# Designing a Minibinder Against a DinB-like Domain Protein

The target is a DinB-like domain-containing protein from Lewinellaceae, and the sequence shown may be only one domain of it.

Target sequence: MKPRSATALLNKLADRVRQNEHGARALAGLPETQLRLRPAPGSWNALEAVEHLNCTHAAYFPRVAEALDRTADYPTSPTFTSSWLGNLIASSMKPGPRSRAVPTFNRLNPLNETLDHGVIHRYLTSNRRLAAFIAEARSANLTRLHLRSPLLWVVRLRLGDCLRLLAYHDWRHLEQAGRAATTGVVHG

Starting binder, 68 residues: MDFKNKEELMVFVQKLIDLLEGGQPEKAAEEVKKLSPKWQKIFKFVLESGGYAFEADSLKDFLEFLKQ

The two are predicted to dock like this:
Amino acid sequence: MKPRSATALLNKLADRVRQNEHGARALAGLPETQLRLRPAPGSWNALEAVEHLNCTHAAYFPRVAEALDRTADYPTSPTFTSSWLGNLIASSMKPGPRSRAVPTFNRLNPLNETLDHGVIHRYLTSNRRLAAFIAEARSANLTRLHLRSPLLWVVRLRLGDCLRLLAYHDWRHLEQAGRAATTGVVHG
Amino acid sequence: MDFKNKEELMVFVQKLIDLLEGGQPEKAAEEVKKLSPKWQKIFKFVLESGGYAFEADSLKDFLEFLKQ
């Protein structure tokens, strides 16, 4: 992949994380009856979509922290180069025309859990942690530091691609959560 | 089979599109099974994450996504 500015990427991701915070705060202002609406049988409601993000952060953040603990192993670089596979995966996480929850029995599927507004408050805390990782990454080599994906164990991600994945994945599921919370209100 | 770059994946996706348009969905499914176990997981994950179905029109949209 072609190199890109590391600073410009991290600024863009920090902006994305701030927009994700705004989306989560908007959800926090809705009554639980809206947050529990399902757009279809077996589809996630808003609380489930947000709890999925909390589970995803729980899986990824220890690995991000371990990668950042190795910041001194490599000189900081003004550029970041995606791997083609890392870019494919991270880019695929952005909201799409038909973004959907993963409706499967896996370790990150919160279906059938008792959930309330606490899910969103935990996400807001976790969102601040992601912002802090992005800030810390400004002193890191985004290309040379890497970690294994807990979702796709066979894949190693460069730190820059992992941070992209996390910011875009949050965006996707917050958009999904917003759609779930408003679909039943309009259509009844 | 593993993909070494985006261009190899695009060629593979075009092959699936041609088979599906030719009324050969079983052969398209068999081509996916020829991928390595690793790439079967990655391919499925990327399609699901992007909201792409295993249908010719949807895979054409995926191909356009890959060209970006």
């Amino acid at each position: 992949m072609k190199p890109r500015s590391a600073t410009a990427l991290l600024n863009k991701l920090a902006d994305r994380v701030r927009q994700n915070e705004h989306g989560a705060r908007a959800l926090a202002g809705l009554p639980e009856t809206q947050l529990r609406l399902r757009p279809a049988p077996g589809s996630w409601n808003a609380l489930e979509a947000v709890e999925h993000l909390n589970c995803t952060h729980a899986a990824y953040f220890p690995r991000v922290a371990e990668a950042l603990d190795r910041t001194a192993d490599y000189p900081t670089s003004p550029t970041f180069t995606s791997s083609w596979l890392g870019n494919l995966i991270a880019s695929s996480m952005k909201p799409g025309p038909r973004s959907r929850a993963v409706p499967t029995f896996n370790r990150l599927n919160p279906l059938n859990e008792t959930l309330d507004h606490g899910v969103i408050h935990r996400y807001l805390t976790s969102n601040r942690r992601l912002a802090a990782f992005i800030a810390e990454a400004r002193s890191a080599n985004l290309t040379r530091l890497h970690l294994r994906s807990p979702l796709l164990w066979v894949v190693r991600l460069r730190l820059g691609d992992c941070l992209r994945l996390l910011a875009y994945h949050d965006w996707r599921h917050l958009e999904q959560a917003g759609r779930a919370a408003t679909t039943g209100v309009v259509h009844g | 089979m593993d993909f070494k770059n985006k261009e190899e994946l695009m060629v593979f996706v075009q092959k699936l599109i041609d088979l599906l348009e030719g009324g050969q969905p079983e052969k398209a499914a068999e081509e996916v099974k020829k991928l390595s176990p690793k790439w079967q997981k990655i391919f499925k994950f990327v399609l699901e994450s992007g909201g792409y179905a295993f249908e010719a029109d949807s895979l054409k949209d995926f191909l356009e996504f890959l060209k970006q």

Every structure here is a computed model, and whether a change helps or harms binding was likewise predicted by computation, never checked by measurement.

## Round 1: K41→E and E48→K

This round makes two replacements in the binder's third helix, K41→E and E48→K. The pair is predicted to be advantageous, so both enter the incumbent. Binder K41 only grazes target L152, while E41 lightly touches L152, W153 and V154. Further along the helix, E48 has no lasting contact with the target, but K48 rests against F105. Away from both sites, binder D61 gains a salt bridge with target R100. The new contact at F105 may help, since lysine's long carbon chain can lie against an aromatic ring. The two replacements arrive together, so neither can claim the gain.

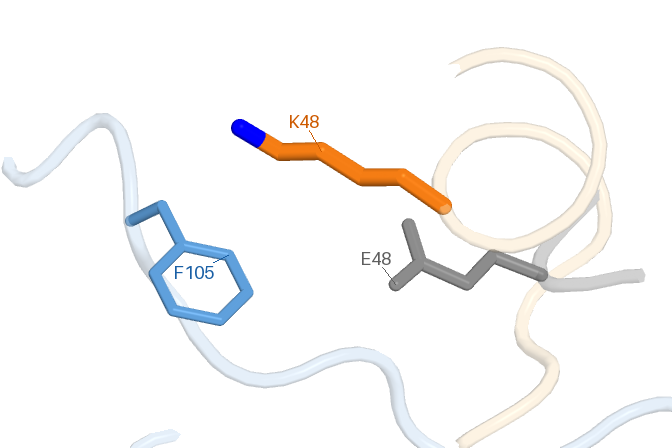
The E48→K replacement beside target F105, with the old side chain in gray, the new one in orange and the target residue in blue. Dashes in these pictures mark polar contacts in a single prediction; a bond that most other predictions lack is treated as absent in the text.

## Round 2: F3→V and K44→P

Here F3→V changes the loop at the start of the binder, and K44→P falls within the third helix. The double variant ranks better than the incumbent and replaces it. The contacts don't readily explain why. Binder F3 sits firmly against target W84, and V3 touches it only lightly. Position 44 has no steady contact with the target before or after. The one gain is elsewhere, where the backbone of binder S49 now hydrogen-bonds to target R172. Which replacement matters more remains open.

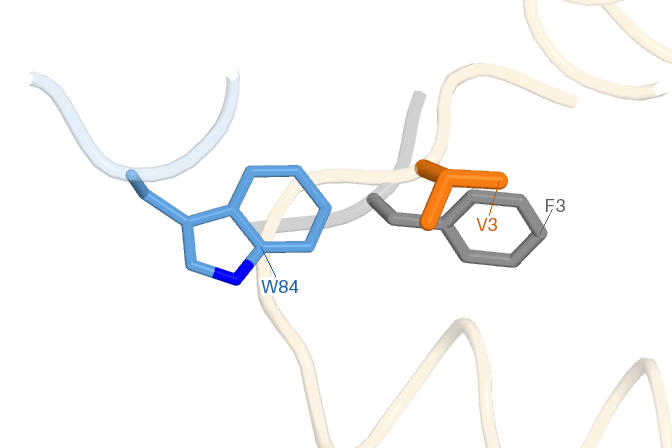
The F3→V replacement beside target W84.

## Round 3: V3→K

V3→K revisits the same loop position, this time alone. It is predicted to be severely damaging, and the incumbent keeps V3. The valine's light touch on target W84 is lost along with everything else, because the model no longer settles on a reliable placement for the binder. A likely reason is that lysine puts a charge where a greasy side chain had met a largely nonpolar aromatic ring.

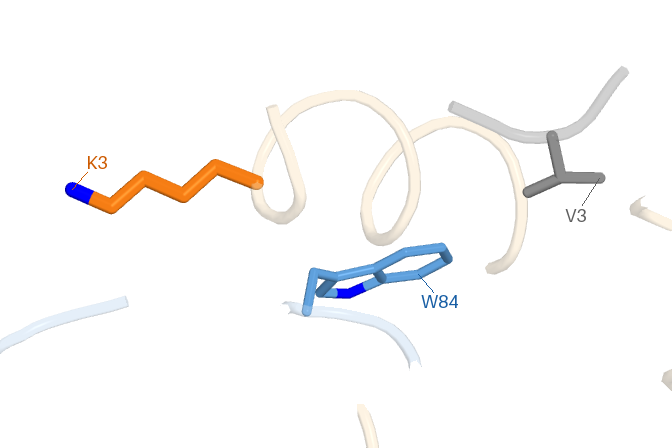
The V3→K replacement laid onto the earlier design's pose, beside target W84.

## Round 4: K48→R and Y52→F

K48→R keeps a positive charge on the third helix, while Y52→F removes a hydroxyl group from the loop that follows. Together they are predicted to be tolerated, ranking about level with the incumbent, which stays as it was. Binder K48 brushes target P103, and R48 brushes V102 instead. Y52's faint contact with V102 disappears in F52. Elsewhere, binder E41 gains contact with target V154 as F45 gives up L151. Arginine and lysine are both long and positively charged, which may be why so little changes.

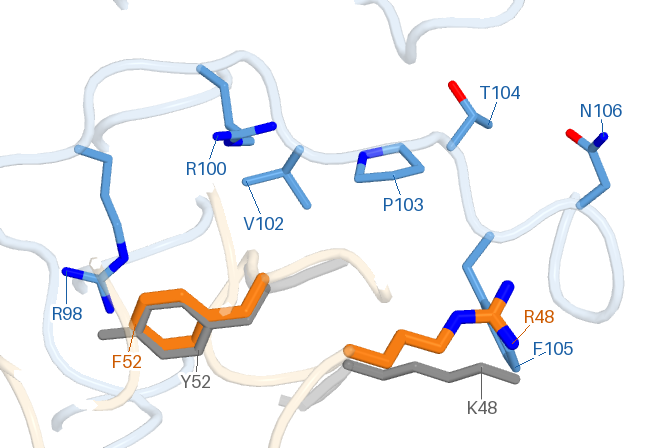
The K48→R and Y52→F replacements, with target residues R98, R100, V102, P103, T104, F105 and N106.

## Round 5: F45→S and A53→S

F45→S falls on the third helix and A53→S in the loop beyond it. This variant is far less likely to bind, by the model, and is dropped. In the incumbent, binder F45 nestles among target I89, F105, L151 and L152. S45 keeps only L152. Position 53 has no steady contact with the target in either version. Serine is small and polar, so it probably fills a greasy site poorly, though the pairing leaves a little doubt about where the harm arises.

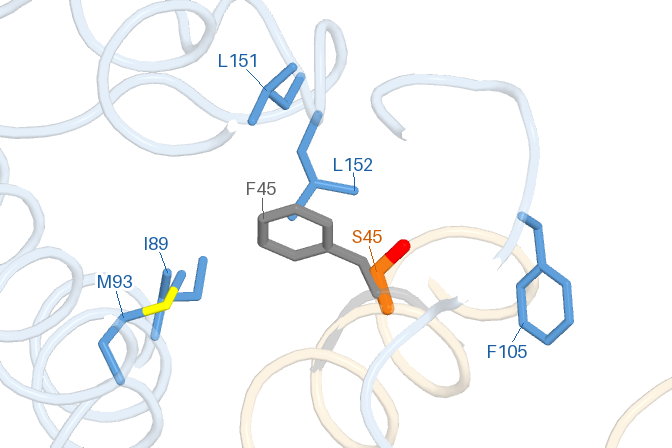
The F45→S replacement among target residues I89, M93, F105, L151 and L152.

## Round 6: K48→P and S58→I

K48→P returns to the third helix, and S58→I alters the fourth. The pair ranks far worse than the incumbent, which is unchanged. Binder K48 makes a slight contact with target P103, while S58 has no steady contact at all. With both replaced, the model finds no dependable way to dock the binder. Proline lacks lysine's long, charged chain, which may matter here, but this round cannot separate its effect from that of I58.

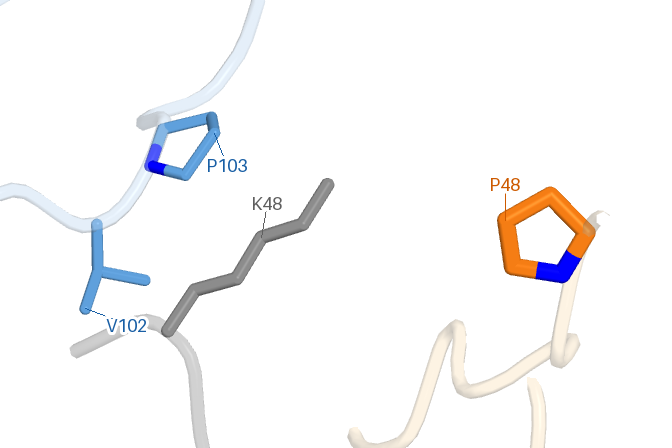
The K48→P replacement laid onto the earlier design's pose, near target V102 and P103.

## Round 7: K6→L and G51→Y

K6→L is in the binder's first helix, and G51→Y is in the loop after the third. The combination is predicted to be strongly damaging, so neither is carried forward. Binder K6 lies against target W84, and G51 skims R100, V102 and R172. Once both change, the predicted placement becomes unreliable. Glycine has no side chain, so a bulky tyrosine could crowd the target at that spot. The loss of K6 could equally be to blame.

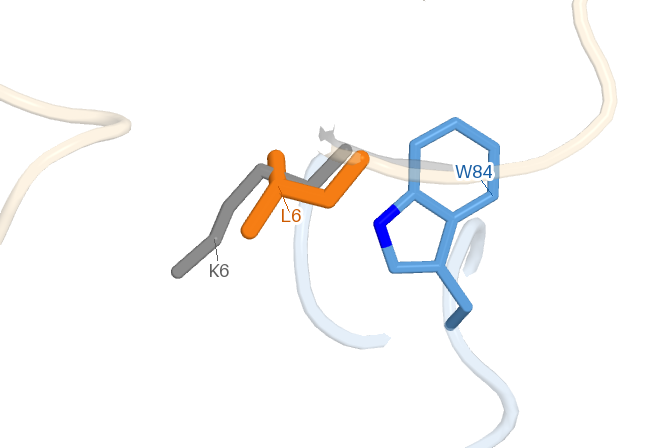
The K6→L replacement laid onto the earlier design's pose, beside target W84.

## Round 8: K4→V and G51→M

K4→V alters the opening loop, and G51→M puts another side chain at position 51. The result is expected to be a much weaker binder, and the incumbent stands. Binder K4 has a slight contact with target W84, and G51 lightly meets R100, V102 and R172. The model again loses its grip on where the binder sits. As with tyrosine, methionine may need more room than glycine leaves, but the change at K4 prevents a firm conclusion.

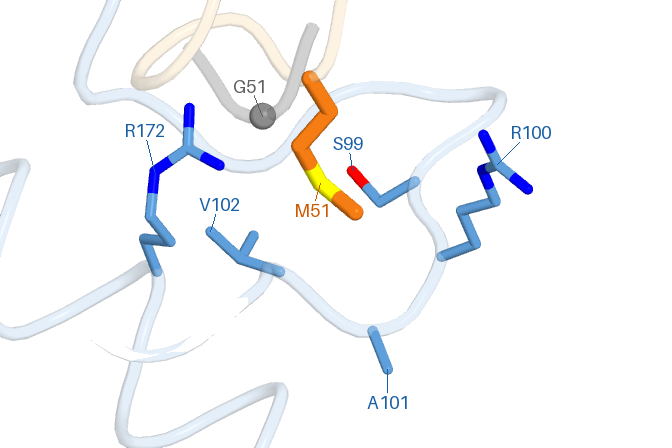
The G51→M replacement near target residues S99, R100, A101, V102 and R172.

## Round 9: W39→Y

W39→Y exchanges one aromatic residue for another on the third helix. Alone, it is predicted to be highly damaging, and W39 is retained. In the incumbent, this binder tryptophan covers target W84 and L85. With Y39, no trustworthy placement emerges. Tyrosine is smaller and more polar, so it probably covers this greasy surface less well. Being aromatic is evidently not enough for the model.

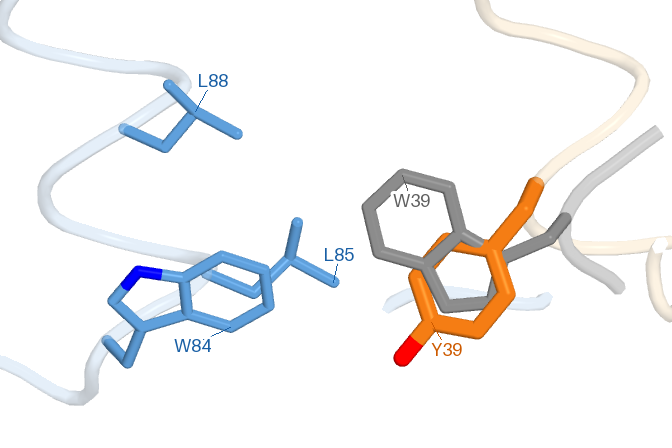
The W39→Y replacement laid onto the earlier design's pose, beside target W84, L85 and L88.

## Round 10: S49→G

S49→G strips a small side chain from the third helix. This single replacement ranks far worse, leaving the incumbent in place. Binder S49 touches target M93, and its backbone hydrogen-bonds to R172. Neither contact can be relied on with G49, whose placement the model cannot pin down. Glycine has a backbone too, so the hydrogen bond is not ruled out in principle. The missing side chain, or the extra flexibility glycine brings to a helix, may be the problem.

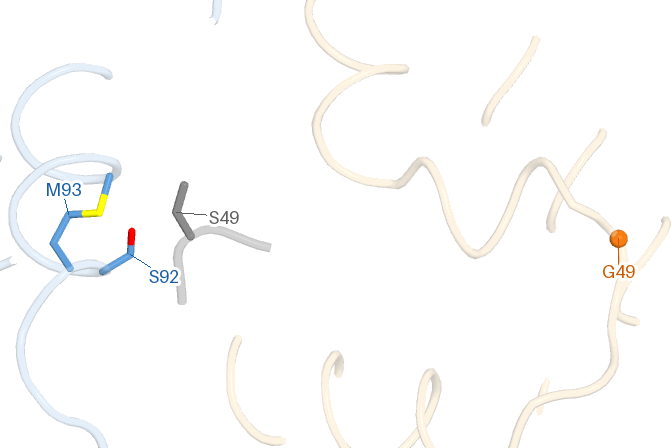
The S49→G replacement laid onto the earlier design's pose, near target S92 and M93.

## Round 11: K48→T

K48→T tests a short, uncharged side chain at position 48, with no other change. By the model, it is much less likely to bind, so K48 stays. The incumbent's lysine has just a slight contact with target P103, yet T48 leaves the binder without a convincing placement. Threonine loses both the length and the charge of lysine, and either could matter. So faint a contact does not by itself account for so large a drop.

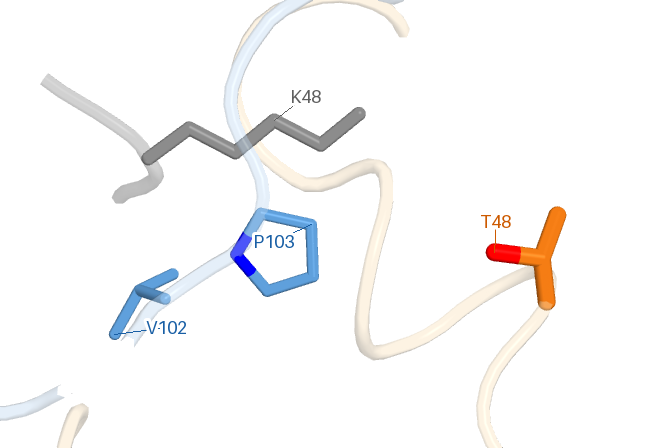
The K48→T replacement laid onto the earlier design's pose, near target V102 and P103.

## Round 12: F45→D

F45→D places an acidic residue where the third helix presents a phenylalanine. It is predicted to be severely damaging, and the incumbent is kept. Binder F45 sits against target I89, F105, L151 and L152, and with D45 the model cannot place the binder with any assurance. Burying a negative charge among mostly greasy residues is costly, which probably explains the result. Because nothing else changes, the predicted loss belongs to this replacement.

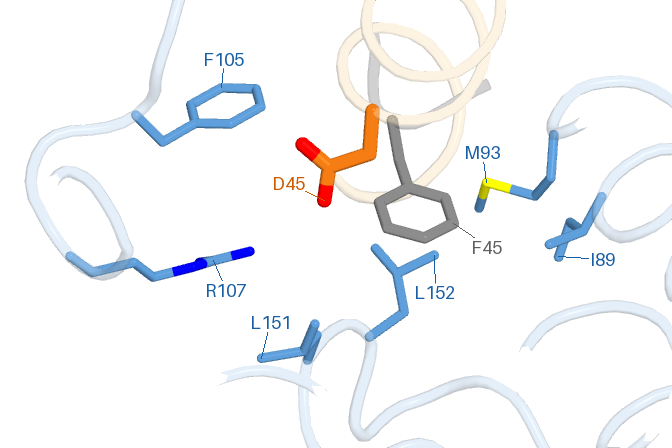
The F45→D replacement among target residues I89, M93, F105, R107, L151 and L152.

## Round 13: F45→V and S49→A

F45→V and S49→A both trim side chains on the third helix. The double variant is expected to be a far weaker binder, and it is set aside. V45 still meets target F105 and L152 but gives up I89 and L151. A49 keeps the contact with M93 and the backbone hydrogen bond to R172. Valine is greasy but smaller than phenylalanine, so it may simply fill too little space. That the contacts at 49 survive points towards position 45, without proving it.

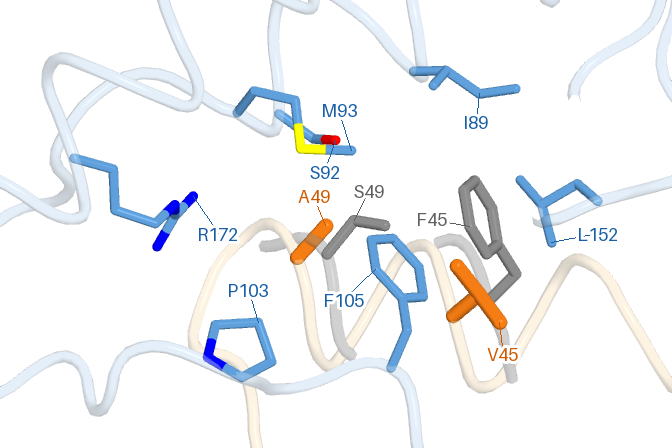
The F45→V and S49→A replacements, with target residues I89, S92, M93, P103, F105, L152 and R172.

## Round 14: V3→L

V3→L is a single replacement in the opening loop, exchanging one aliphatic side chain for a larger one. It ranks better, and L3 joins the incumbent. Both V3 and L3 only lightly touch target W84, so the local contact does not explain the gain. Elsewhere, binder Y52 now meets target R98, while W39 loses its contact with L85. Leucine's greater greasy surface may suit the neighborhood of W84, but that is a modest inference.

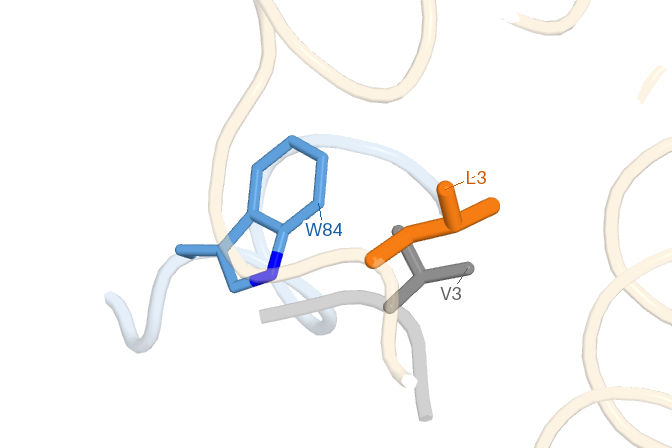
The V3→L replacement beside target W84.

## Round 15: F45→A and F65→Y

F45→A shortens a side chain on the third helix, and F65→Y adds a hydroxyl group on the fourth. Together they are predicted to be strongly damaging, and the incumbent holds. Binder F45 now reaches target I89, F105, L151, L152 and V155, but A45 keeps only L152. Y65 loses L88, though its side chain hydrogen-bonds to the backbone of S91 and S92. Contacts from K48 to F105 and from Y52 to R98 also vanish, despite scattered gains from W39, I42 and S49. Alanine probably leaves much of the greasy site empty, but the share due to Y65 is unknown.

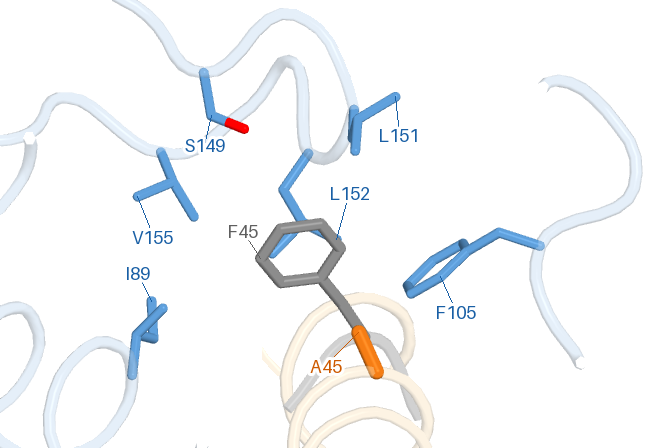
The F45→A replacement among target residues I89, F105, S149, L151, L152 and V155.

## Round 16: Y52→F and F62→V

Y52→F returns to the loop after the third helix, and F62→V trims a side chain on the fourth. The pair ranks far worse, so the incumbent is unchanged. Binder Y52 now both touches and hydrogen-bonds to target R98, and F52 does neither. F62's slight contact with L88 is lost in V62. Phenylalanine lacks the hydroxyl needed for that hydrogen bond, a plausible part of the loss. The effect of V62 cannot be separated out.

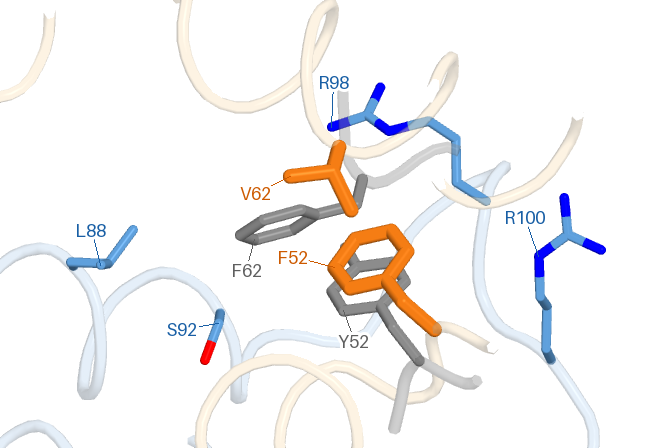
The Y52→F and F62→V replacements, with target residues L88, S92, R98 and R100.

## The best design

The best design is the incumbent from round 14. It differs from the start by F3→L, K41→E, K44→P and E48→K, and is predicted to be a far stronger binder.

Final binder: MDLKNKEELMVFVQKLIDLLEGGQPEKAAEEVKKLSPKWQEIFPFVLKSGGYAFEADSLKDFLEFLKQ

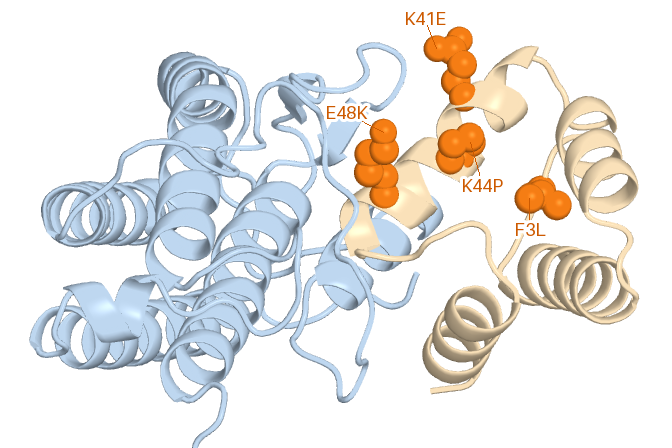
The whole final complex, with the target in pale blue, the binder in pale orange and the side chains that differ from the start as orange spheres.

## What this target wants from a binder

The predictions favor a greasy third helix. F45 is its anchor, set among target I89, F105, L151, L152 and V155. Aspartate alone is severely damaging there, and serine, valine and alanine all fare badly in pairs, so a large, nonpolar side chain looks best. W39 covers target W84, and even tyrosine is a poor substitute. I42, V46 and L9 add greasy contacts with L85, L88 and W84, though none was varied.

At position 3, near W84, the model favors leucine over valine and rejects lysine. Position 48 appears to want a long, positive side chain: lysine serves well, arginine is tolerated alongside Y52→F, and threonine fails alone. Glycine is best avoided at 49, while alanine there remains unresolved.

Other lessons are softer. G51 is probably best left small, since both larger replacements sit in losing pairs. Y52 seems worth keeping once it bonds to R98, and F65 is a reasonable choice against L88, S91 and S92. E41 and P44 each arrived in a winning pair, so their separate worth is unknown.